The target was an Hpt domain-containing protein from Psychrobacter, possibly a single domain of it.

Target sequence: MSQSSTDNTDRSLIDSEQFEEMRDLLDDEFDDLVQAYILDSQARLTTLRSALLNNDNATGYDAAHTLKGASANLGATQLAQLCHQLQEACREQQISAQAALLDSIENTLYLVQQEINQRLGHQ

Starting minibinder: GYIKDTARLEFEYDGETYTYEAEVVLDEEKLKDDPIHFNDVYPDDEDDPNLSVMPYSKGPDDVYLVVNYNGKAYLFQRTPDGEWVQIK

Computed backbone of the complex, before any changes:
């Protein structure tokens, strides 16, 4: 009941079909969009850390929401789910209690970025 | 400043037409001629697990939105009249 990876046996951090659909859609612009995502997601994480420290639920809500949408579109479904949880916590005015969730988001984002680079052949 | 725009999106999936609405928030400062920038979006149906929306821009006249529905992606571009038309 306690292992976080048990439900993930058949899913990577990135849904391959969704990731390839985005690559096909954006074609020559895909690499630029992914690089922008890496930069934007890191900026959003910094914003979330500051919002947590300042008990700023409105800022946290917005940063989590945007990170959720971009992550979901690239196929990073686990990260999007974590962002959704943080977004809901912000709606309930609970951002200051979410240090563990934010740590999970940070760790998952790092792994997502590594998997993205592997899929682009930038290993 | 911010511009709030209502995106009305029509797309076809599996022979059926779907209509989706979302509020897209465009940050005027970030609409400068910069590399791709992600914009905030507030969809009417935040809880639909099959739908994700990703607005982005490459400049004030290059405002786009990707819809992913059940794994299929659609690319929309905002027109000067405030319409959102599918271009891919």
């Amino acid at each position: 009941m306690s292992q976080s990876s048990t439900d993930n046996t058949d899913r990577s951090l990135i849904d391959s079909e969704q990731f390839e659909e985005m690559r096909d859609l954006l074609d020559d612009e895909f690499d630029d969009l992914v690089q922008a995502y890496i930069l934007d997601s890191q900026a959003r994480l910094t914003t979330l850390r500051s919002a947590l420290l300042n008990n700023d639920n409105a800022t946290g809500y917005d940063a989590a929401h945007t990170l959720k949408g971009a992550s979901a579109n690239l196929g990073a479904t686990q990260l999007a789910q974590l962002c959704h949880q943080l977004q809901e916590a912000c709606r309930e005015q609970q951002i200051s209690a979410q240090a563990a969730l934010l740590d999970s988001i940070e760790n998952t984002l790092y792994l997502v970025q590594q998997e993205i680079n592997q899929r682009l052949g930038h290993q | 400043g911010y511009i709030k725009d209502t995106a009305r999106l029509e797309f076809e999936y599996d022979g059926e037409t779907y209509t989706y609405e979302a509020e897209v928030v465009l940050d005027e400062e970030k609409l400068k001629d910069d590399p791709i920038h992600f914009n905030d979006v507030y969809p009417d149906d935040e809880d639909d697990p099959n739908l994700s929306v990703m607005p982005y821009s490459k400049g004030p006249d290059d405002v786009y939105l990707v819809v992913n529905y059940n794994g299929k992606a659609y690319l929309f571009q905002r027109t000067p009249d405030g319409e959102w038309v599918q271009i891919k």

Every structure and binding outcome below was predicted by computation, and none was measured.

## Mutant 1

The binder mutation E46->Y was predicted to be harmless, but brought no gain and was not kept. In the starting design, the first reference, this loop glutamate hydrogen-bonded to target H65 and formed a salt bridge with target K68. Tyrosine made no lasting contact, which suggested that the glutamate's interactions were worth little overall.

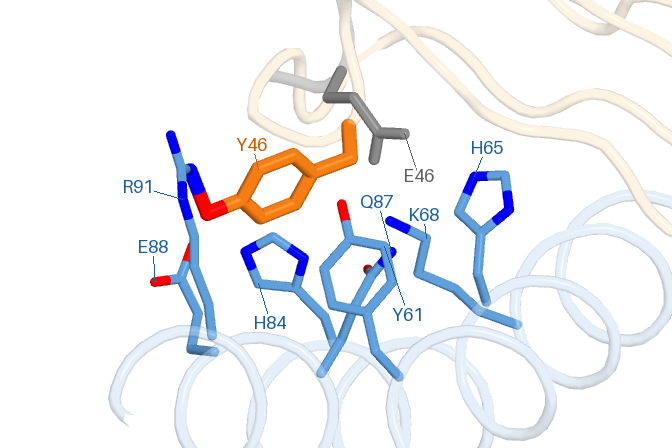
E46->Y near target H65, K68 and Q87, with the old side chain in gray, the new one in orange and target residues in blue. Here and below, any dashes link polar atoms that lie close in one sampled model; only those that persist from model to model count as bonds in the text.

## Mutant 2

With E16->V, predicted binding was essentially unchanged, and the reference stayed. Neither side chain at this strand position engaged the target. Elsewhere, binder D44 gained a hydrogen bond to target Y61, while binder E46 lost its bond to target H65.

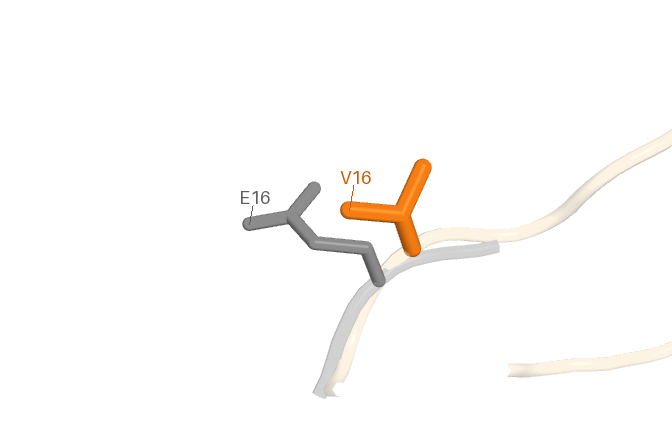
E16->V, with no target residue near enough to draw.

## Mutant 3

D40->N was predicted to boost binding, and this mutant became the reference. The binder's loop aspartate had formed a salt bridge with target R44 and a hydrogen bond with target T66, whereas asparagine only grazed target H65 and T66. These contacts did not explain the gain. Possibly a neutral amide was cheaper to shield from water, or better suited to a surface that also carried the target's acidic D40 and D62.

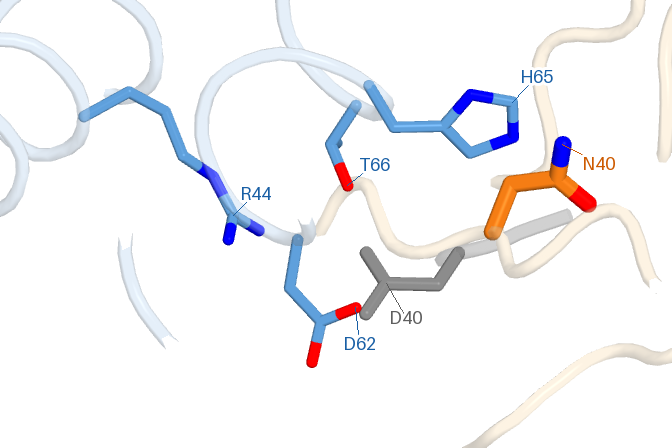
D40->N beside target R44, D62, H65 and T66.

## Mutant 4

I36->L, Y42->N, L75->E and K88->R together made the modelled interface deteriorate, and were discarded. Binder positions 36 and 42 lost their hold on the target, and binder F38 came away from target L33, A36 and Y37. Binder E75 gave up nonpolar contact with target L25 and L26 and brought a negative charge near target E29. New salt bridges from binder R88 to target D28 and E29 apparently could not compensate.

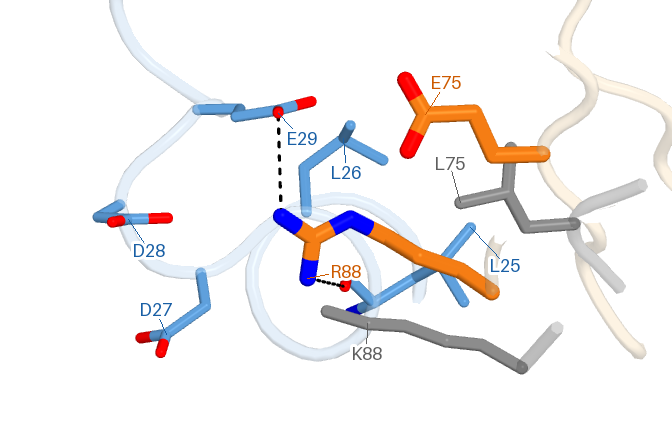
K88->R and L75->E by the target stretch from L25 to E29.

## Mutant 5

Y56->M was predicted to diminish binding sharply and was dropped. The tyrosine, on a binder strand, had rested against target L33. Methionine only brushed target L26 and L33, and binder V66 lost contact with target L25. A broad, rigid ring probably covered this leucine-rich patch better than a thin, flexible chain.

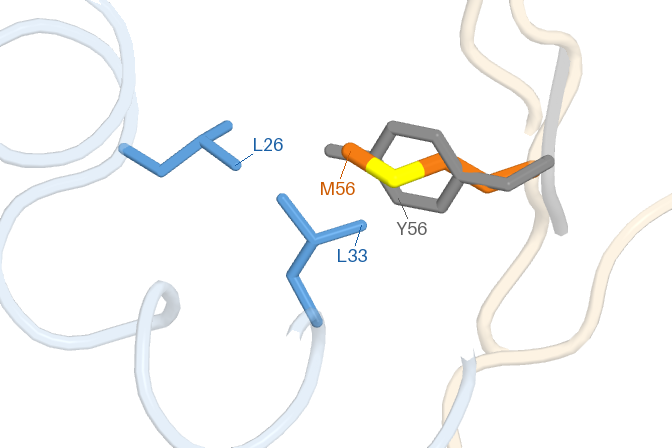
Y56->M facing target L26 and L33.

## Mutant 6

When E16->V, P35->E, E46->D and P55->A were combined, the modelled interface improved greatly, and all four passed into the new reference. Only position 46 engaged the target. Its glutamate had made no lasting contact since mutant 3, but the shorter aspartate lay against target H65, hydrogen-bonded to target H65 and Q87, and formed a salt bridge with target K68. Binder N40 also gained a hydrogen bond to target R44.

D46 was a plausible contributor, although replacing the prolines might also have let the backbone settle differently. E16->V alone had been neutral earlier, and no single mutation could be credited.

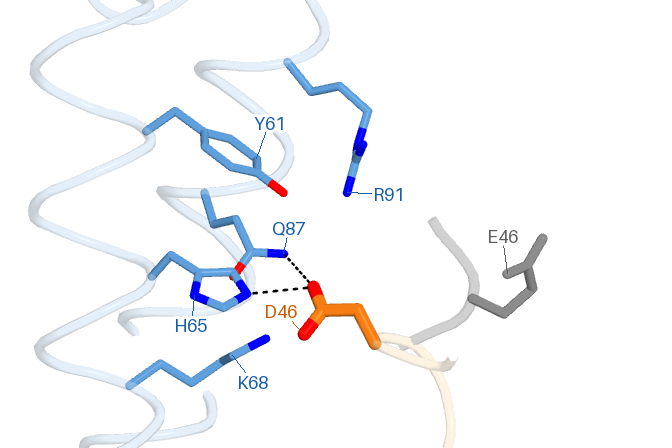
E46->D near target H65, K68 and Q87, with the old binder laid onto the new pose.

## Mutant 7

The set Y42->L, S52->E, L75->I and K88->R was predicted to be very harmful and was rejected. Binder Y42 had lain against target Y61 and H65 and hydrogen-bonded to target D62. Leucine, lacking the ring and hydroxyl, hardly reached that surface. Binder I75 kept contact with target L25 but not L26. Binder E52 gained a salt bridge to target K68, so once again a new charge pair did not rescue a mutant with poorer packing.

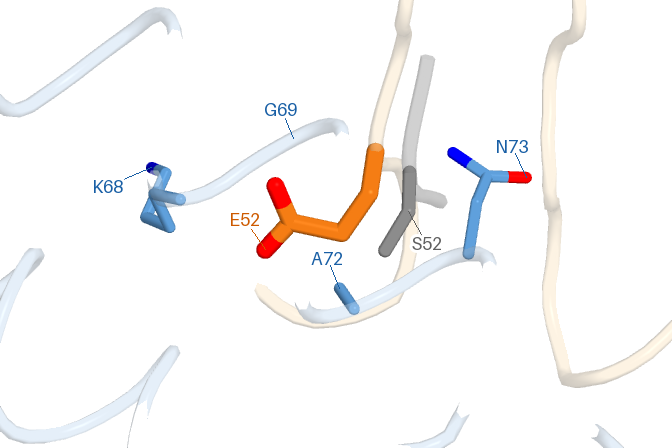
S52->E among target K68, G69, A72 and N73.

## Mutant 8

D48->N left predicted binding about level and was not adopted. This binder loop position had no persistent target contact in either form. Unlike at position 40, turning an acid into an amide achieved nothing, presumably because it happened outside the interface.

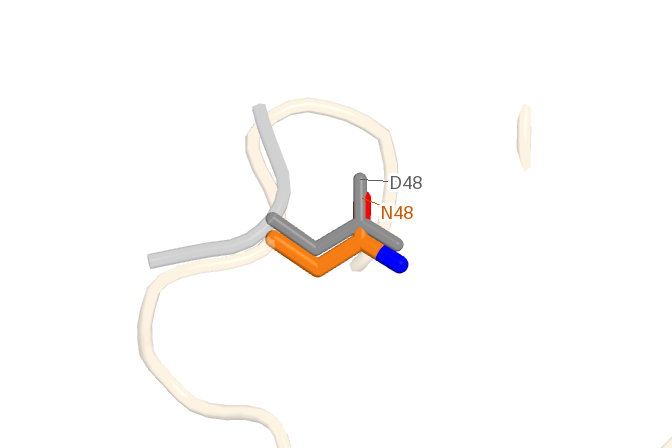
D48->N, with no target residue within drawing range.

## Mutant 9

The modelled interface held steady under the binder mutation D62->K, and the reference was retained. Neither residue at this strand position engaged the target, which likely explained why even a charge reversal was tolerated. Binder Y42 lost contact with target Y61, and binder D46 with target Q87, at no evident net cost.

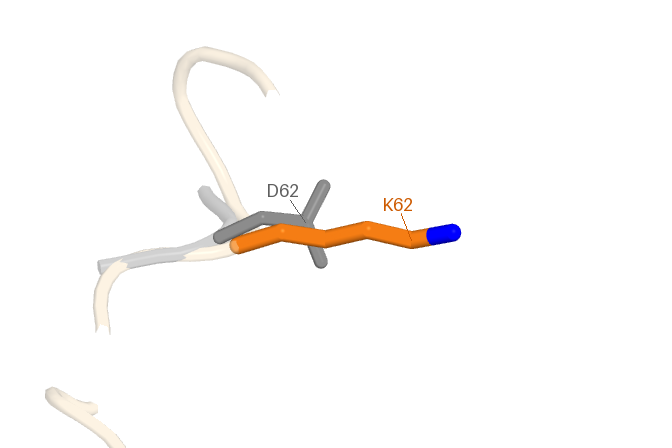
Binder D62->K, too far from the target for any of its residues to appear.

## Mutant 10

F38->M, N40->H, V67->L and A73->F were jointly predicted to diminish binding severely, and none was kept. Binder F38 had spread across target L33, A36, Y37, D40 and A70, but methionine retained only Y37 and D40. Binder H40 bonded to target R44 but no longer to T66, while position 67 stayed peripheral. Binder F73 reached target Q18, M22 and N73, yet lost alanine's backbone hydrogen bond to target E21. The extra contact there seemingly did not make up for the losses.

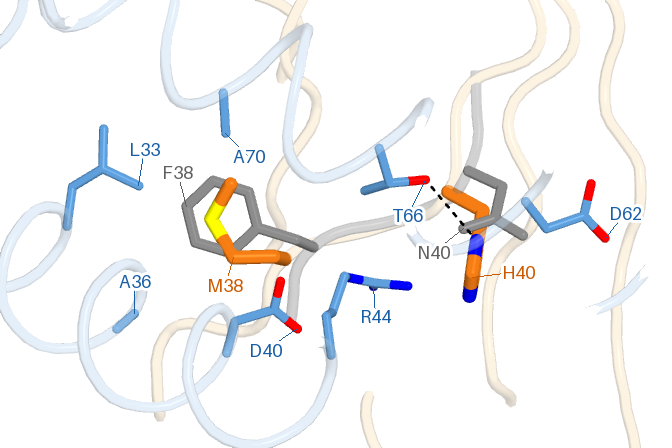
F38->M and N40->H near target L33, A36, D40, R44, T66 and A70.

## Mutant 11

E28->K was predicted to be harmless, though no more than that, so the reference stood. The position lay in the binder's helix, where neither glutamate nor lysine held on to the target. Its charge appeared to matter little.

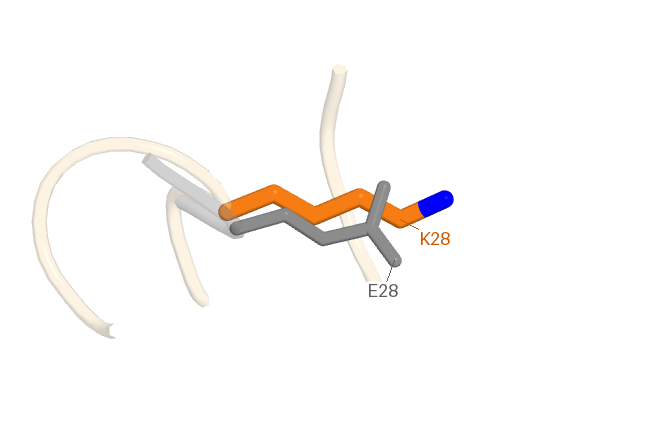
E28->K, with no target residue close enough to show.

## Mutant 12

The modelled interface deteriorated badly with Y42->Q, V53->A, M54->I and A73->V, which were all abandoned. Binder Q42 only skimmed target Y61 and H65, without tyrosine's hydrogen bond to target D62. The shorter, branched I54 of the binder touched target G69, A70 and N73 but missed L33, which methionine had reached. Binder V73 lost the backbone bond to target E21, and position 53 remained marginal. Several of these changes could have shared the blame.

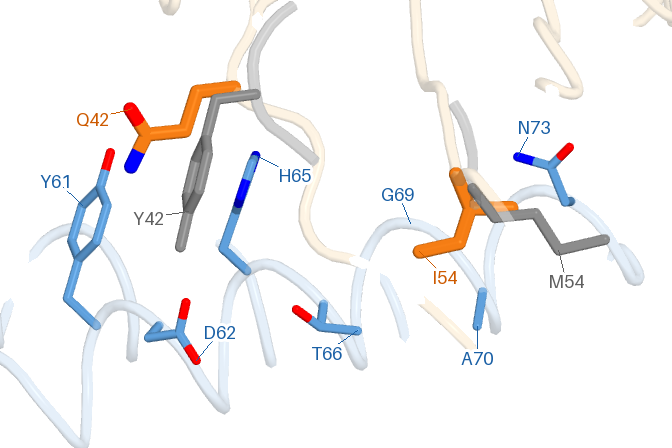
M54->I and Y42->Q near target Y61, D62, H65, G69, A70 and N73.

## Mutant 13

On its own, I36->N was predicted to be highly harmful, and it was set aside. The binder's loop isoleucine had nestled against target D32, L33 and A36. Asparagine left L33 and made only glancing contact with the others, probably because a polar amide was a poor cover for leucine and alanine. Leucine had also lost these contacts in mutant 4, hinting that shape mattered too, although other mutations accompanied it.

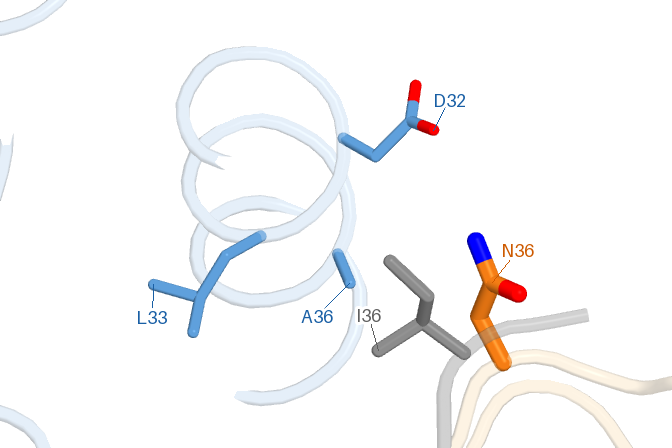
I36->N opposite target D32, L33 and A36.

## Mutant 14

P43->L was predicted to diminish binding and was not carried forward. Both residues merely grazed target H65, so direct contact offered no explanation. However, binder D46 lost its hydrogen bond to target H65 and its salt bridge to target K68. The rigid proline may have helped position the loop that followed it.

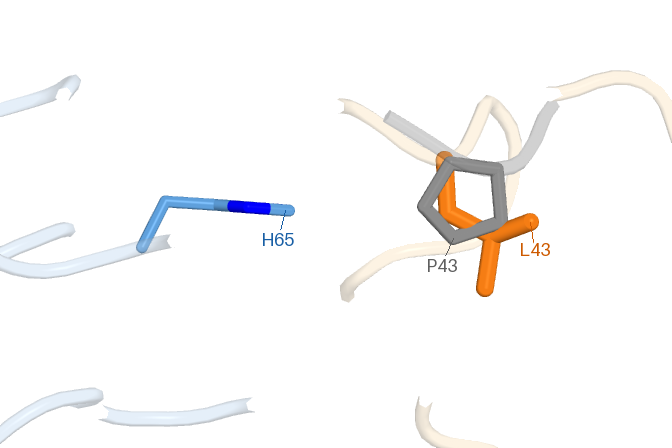
P43->L next to target H65.

## Mutant 15

V66->Y made no clear difference to the modelled interface, and valine stayed in the reference. On its binder strand, valine touched target M22 and L25. Tyrosine kept those contacts, extended to target L26 and N73, and hydrogen-bonded to the backbone of target M22. The site evidently had room for a ring, but more contact did not mean stronger predicted binding.

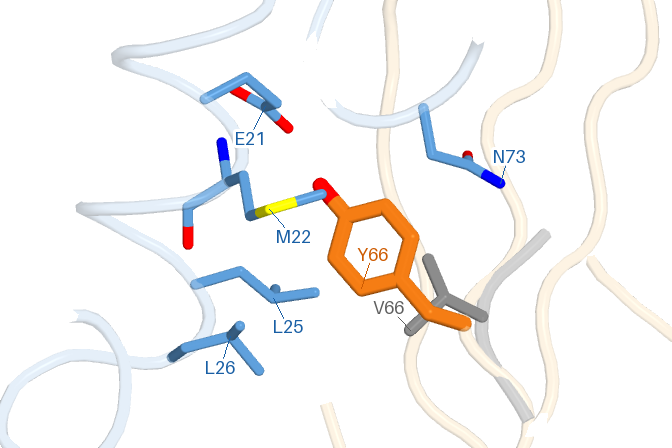
V66->Y amid target E21, M22, L25, L26 and N73.

## Mutant 16

With V41->I, the modelled interface deteriorated, and the mutation was rejected. This binder strand residue hydrogen-bonded to target H65 through its backbone both before and after. The only contact lost was the packing of binder D46 against that histidine. The extra methyl group may have disturbed the local fit, but the contacts left the cause unclear.

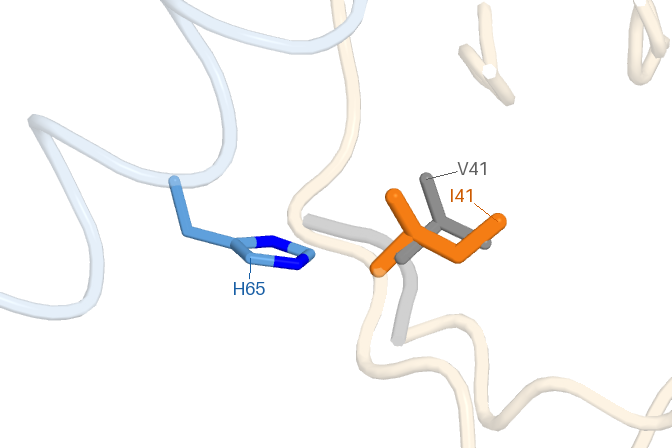
V41->I alongside target H65.

## Mutant 17

F38->M, now tested alone, was predicted to be harmful and was discarded. Methionine still met target A36, Y37 and D40, but lost target L33 and A70 and the backbone hydrogen bond to target R44. The phenyl ring seemed better able to bridge the target helices lining this site. The penalty was smaller than in mutant 10, suggesting that the other mutations there had added to the damage.

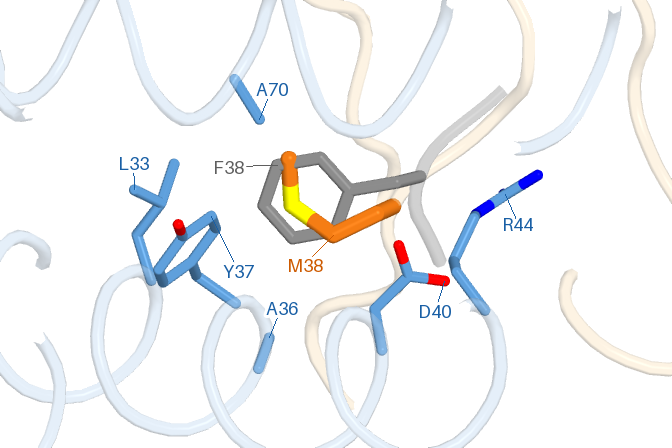
F38->M surrounded by target L33, A36, Y37, D40, R44 and A70.

## Mutant 18

Combining N39->L, N40->E, S52->D and M54->D was predicted to diminish binding greatly, leaving the reference in place. Binder D54 lost target L33 and N73 and set a charge against target G69 and A70, a likely costly place for one. Binder E40 formed a salt bridge with target R44, as the less favorable starting aspartate had. Binder L39 made no lasting contact, and binder D52 leaned on target A72. Their separate effects could not be resolved.

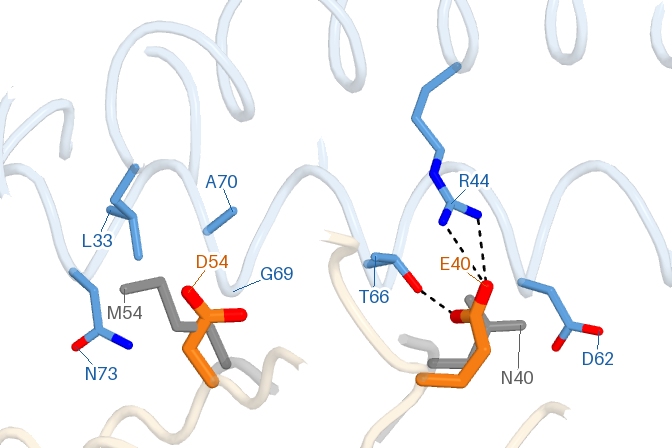
M54->D and N40->E near target L33, R44, T66, G69, A70 and N73.

## Mutant 19

Under I36->A, V41->L, N68->Y and L75->E, the modelled interface deteriorated markedly, and none was adopted. Binder A36 no longer reached target L33, while binder E75 lost target L25 and again sat near the like charge of target E29. Binder L41 kept its backbone bond to target H65, and binder Y68 gained contact with target Q18 and E21. Lost nonpolar coverage and charge repulsion plausibly outweighed that gain.

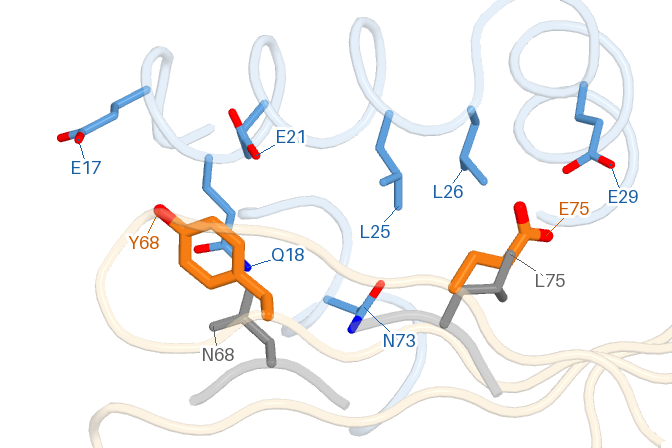
L75->E and N68->Y near target Q18, E21, L25, L26 and E29.

## What the predictions favored

The best design was mutant 6, carrying E16->V, P35->E, D40->N, E46->D and P55->A. Its interface was modelled with confidence, and it was predicted to bind far better than the start.

Final sequence: GYIKDTARLEFEYDGVTYTYEAEVVLDEEKLKDDEIHFNNVYPDDDDDPNLSVMAYSKGPDDVYLVVNYNGKAYLFQRTPDGEWVQIK

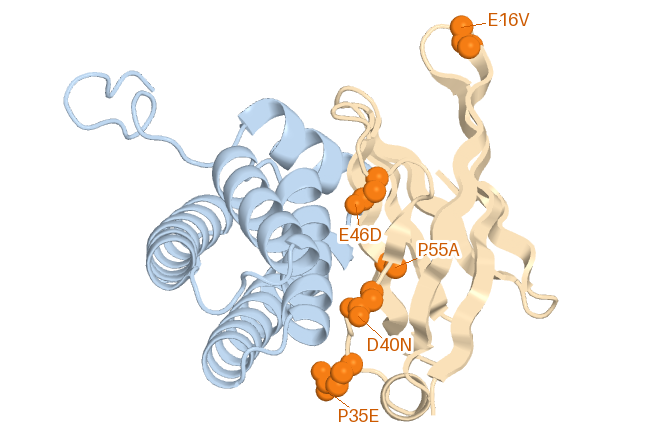
The final complex, with the target in pale blue, the binder in pale orange and side chains that differ from the start as orange spheres.

Above all, the predictions favored well-fitted nonpolar cover around target L33. Binder I36 and the rings of F38 and Y56 each proved important in single mutants, and the long side chain of binder M54 reached the same patch. Next to it, binder L75 and V66 covered target M22, L25 and L26 between them, with tyrosine also tolerated at 66. Binder A73 and K88 added hydrogen bonds to target E21 and L25, and binder K58 paired with target E29.

Around target R44, H65 and K68, the predictions favored precisely placed polar groups. Neutral asparagine beat aspartate at binder position 40. The best design also had a short acid at 46 and tyrosine at 42, though the evidence for both came from combined mutations. Binder V41 and P43 were best left alone, perhaps because they shaped this segment.

The changes to avoid were a polar residue at binder position 36, methionine in place of the rings at 38 and 56, and, less certainly, acids at 54 or 75. Changing charges away from the interface brought no predicted benefit on its own, and extra salt bridges never rescued a design that had lost its packing against this target.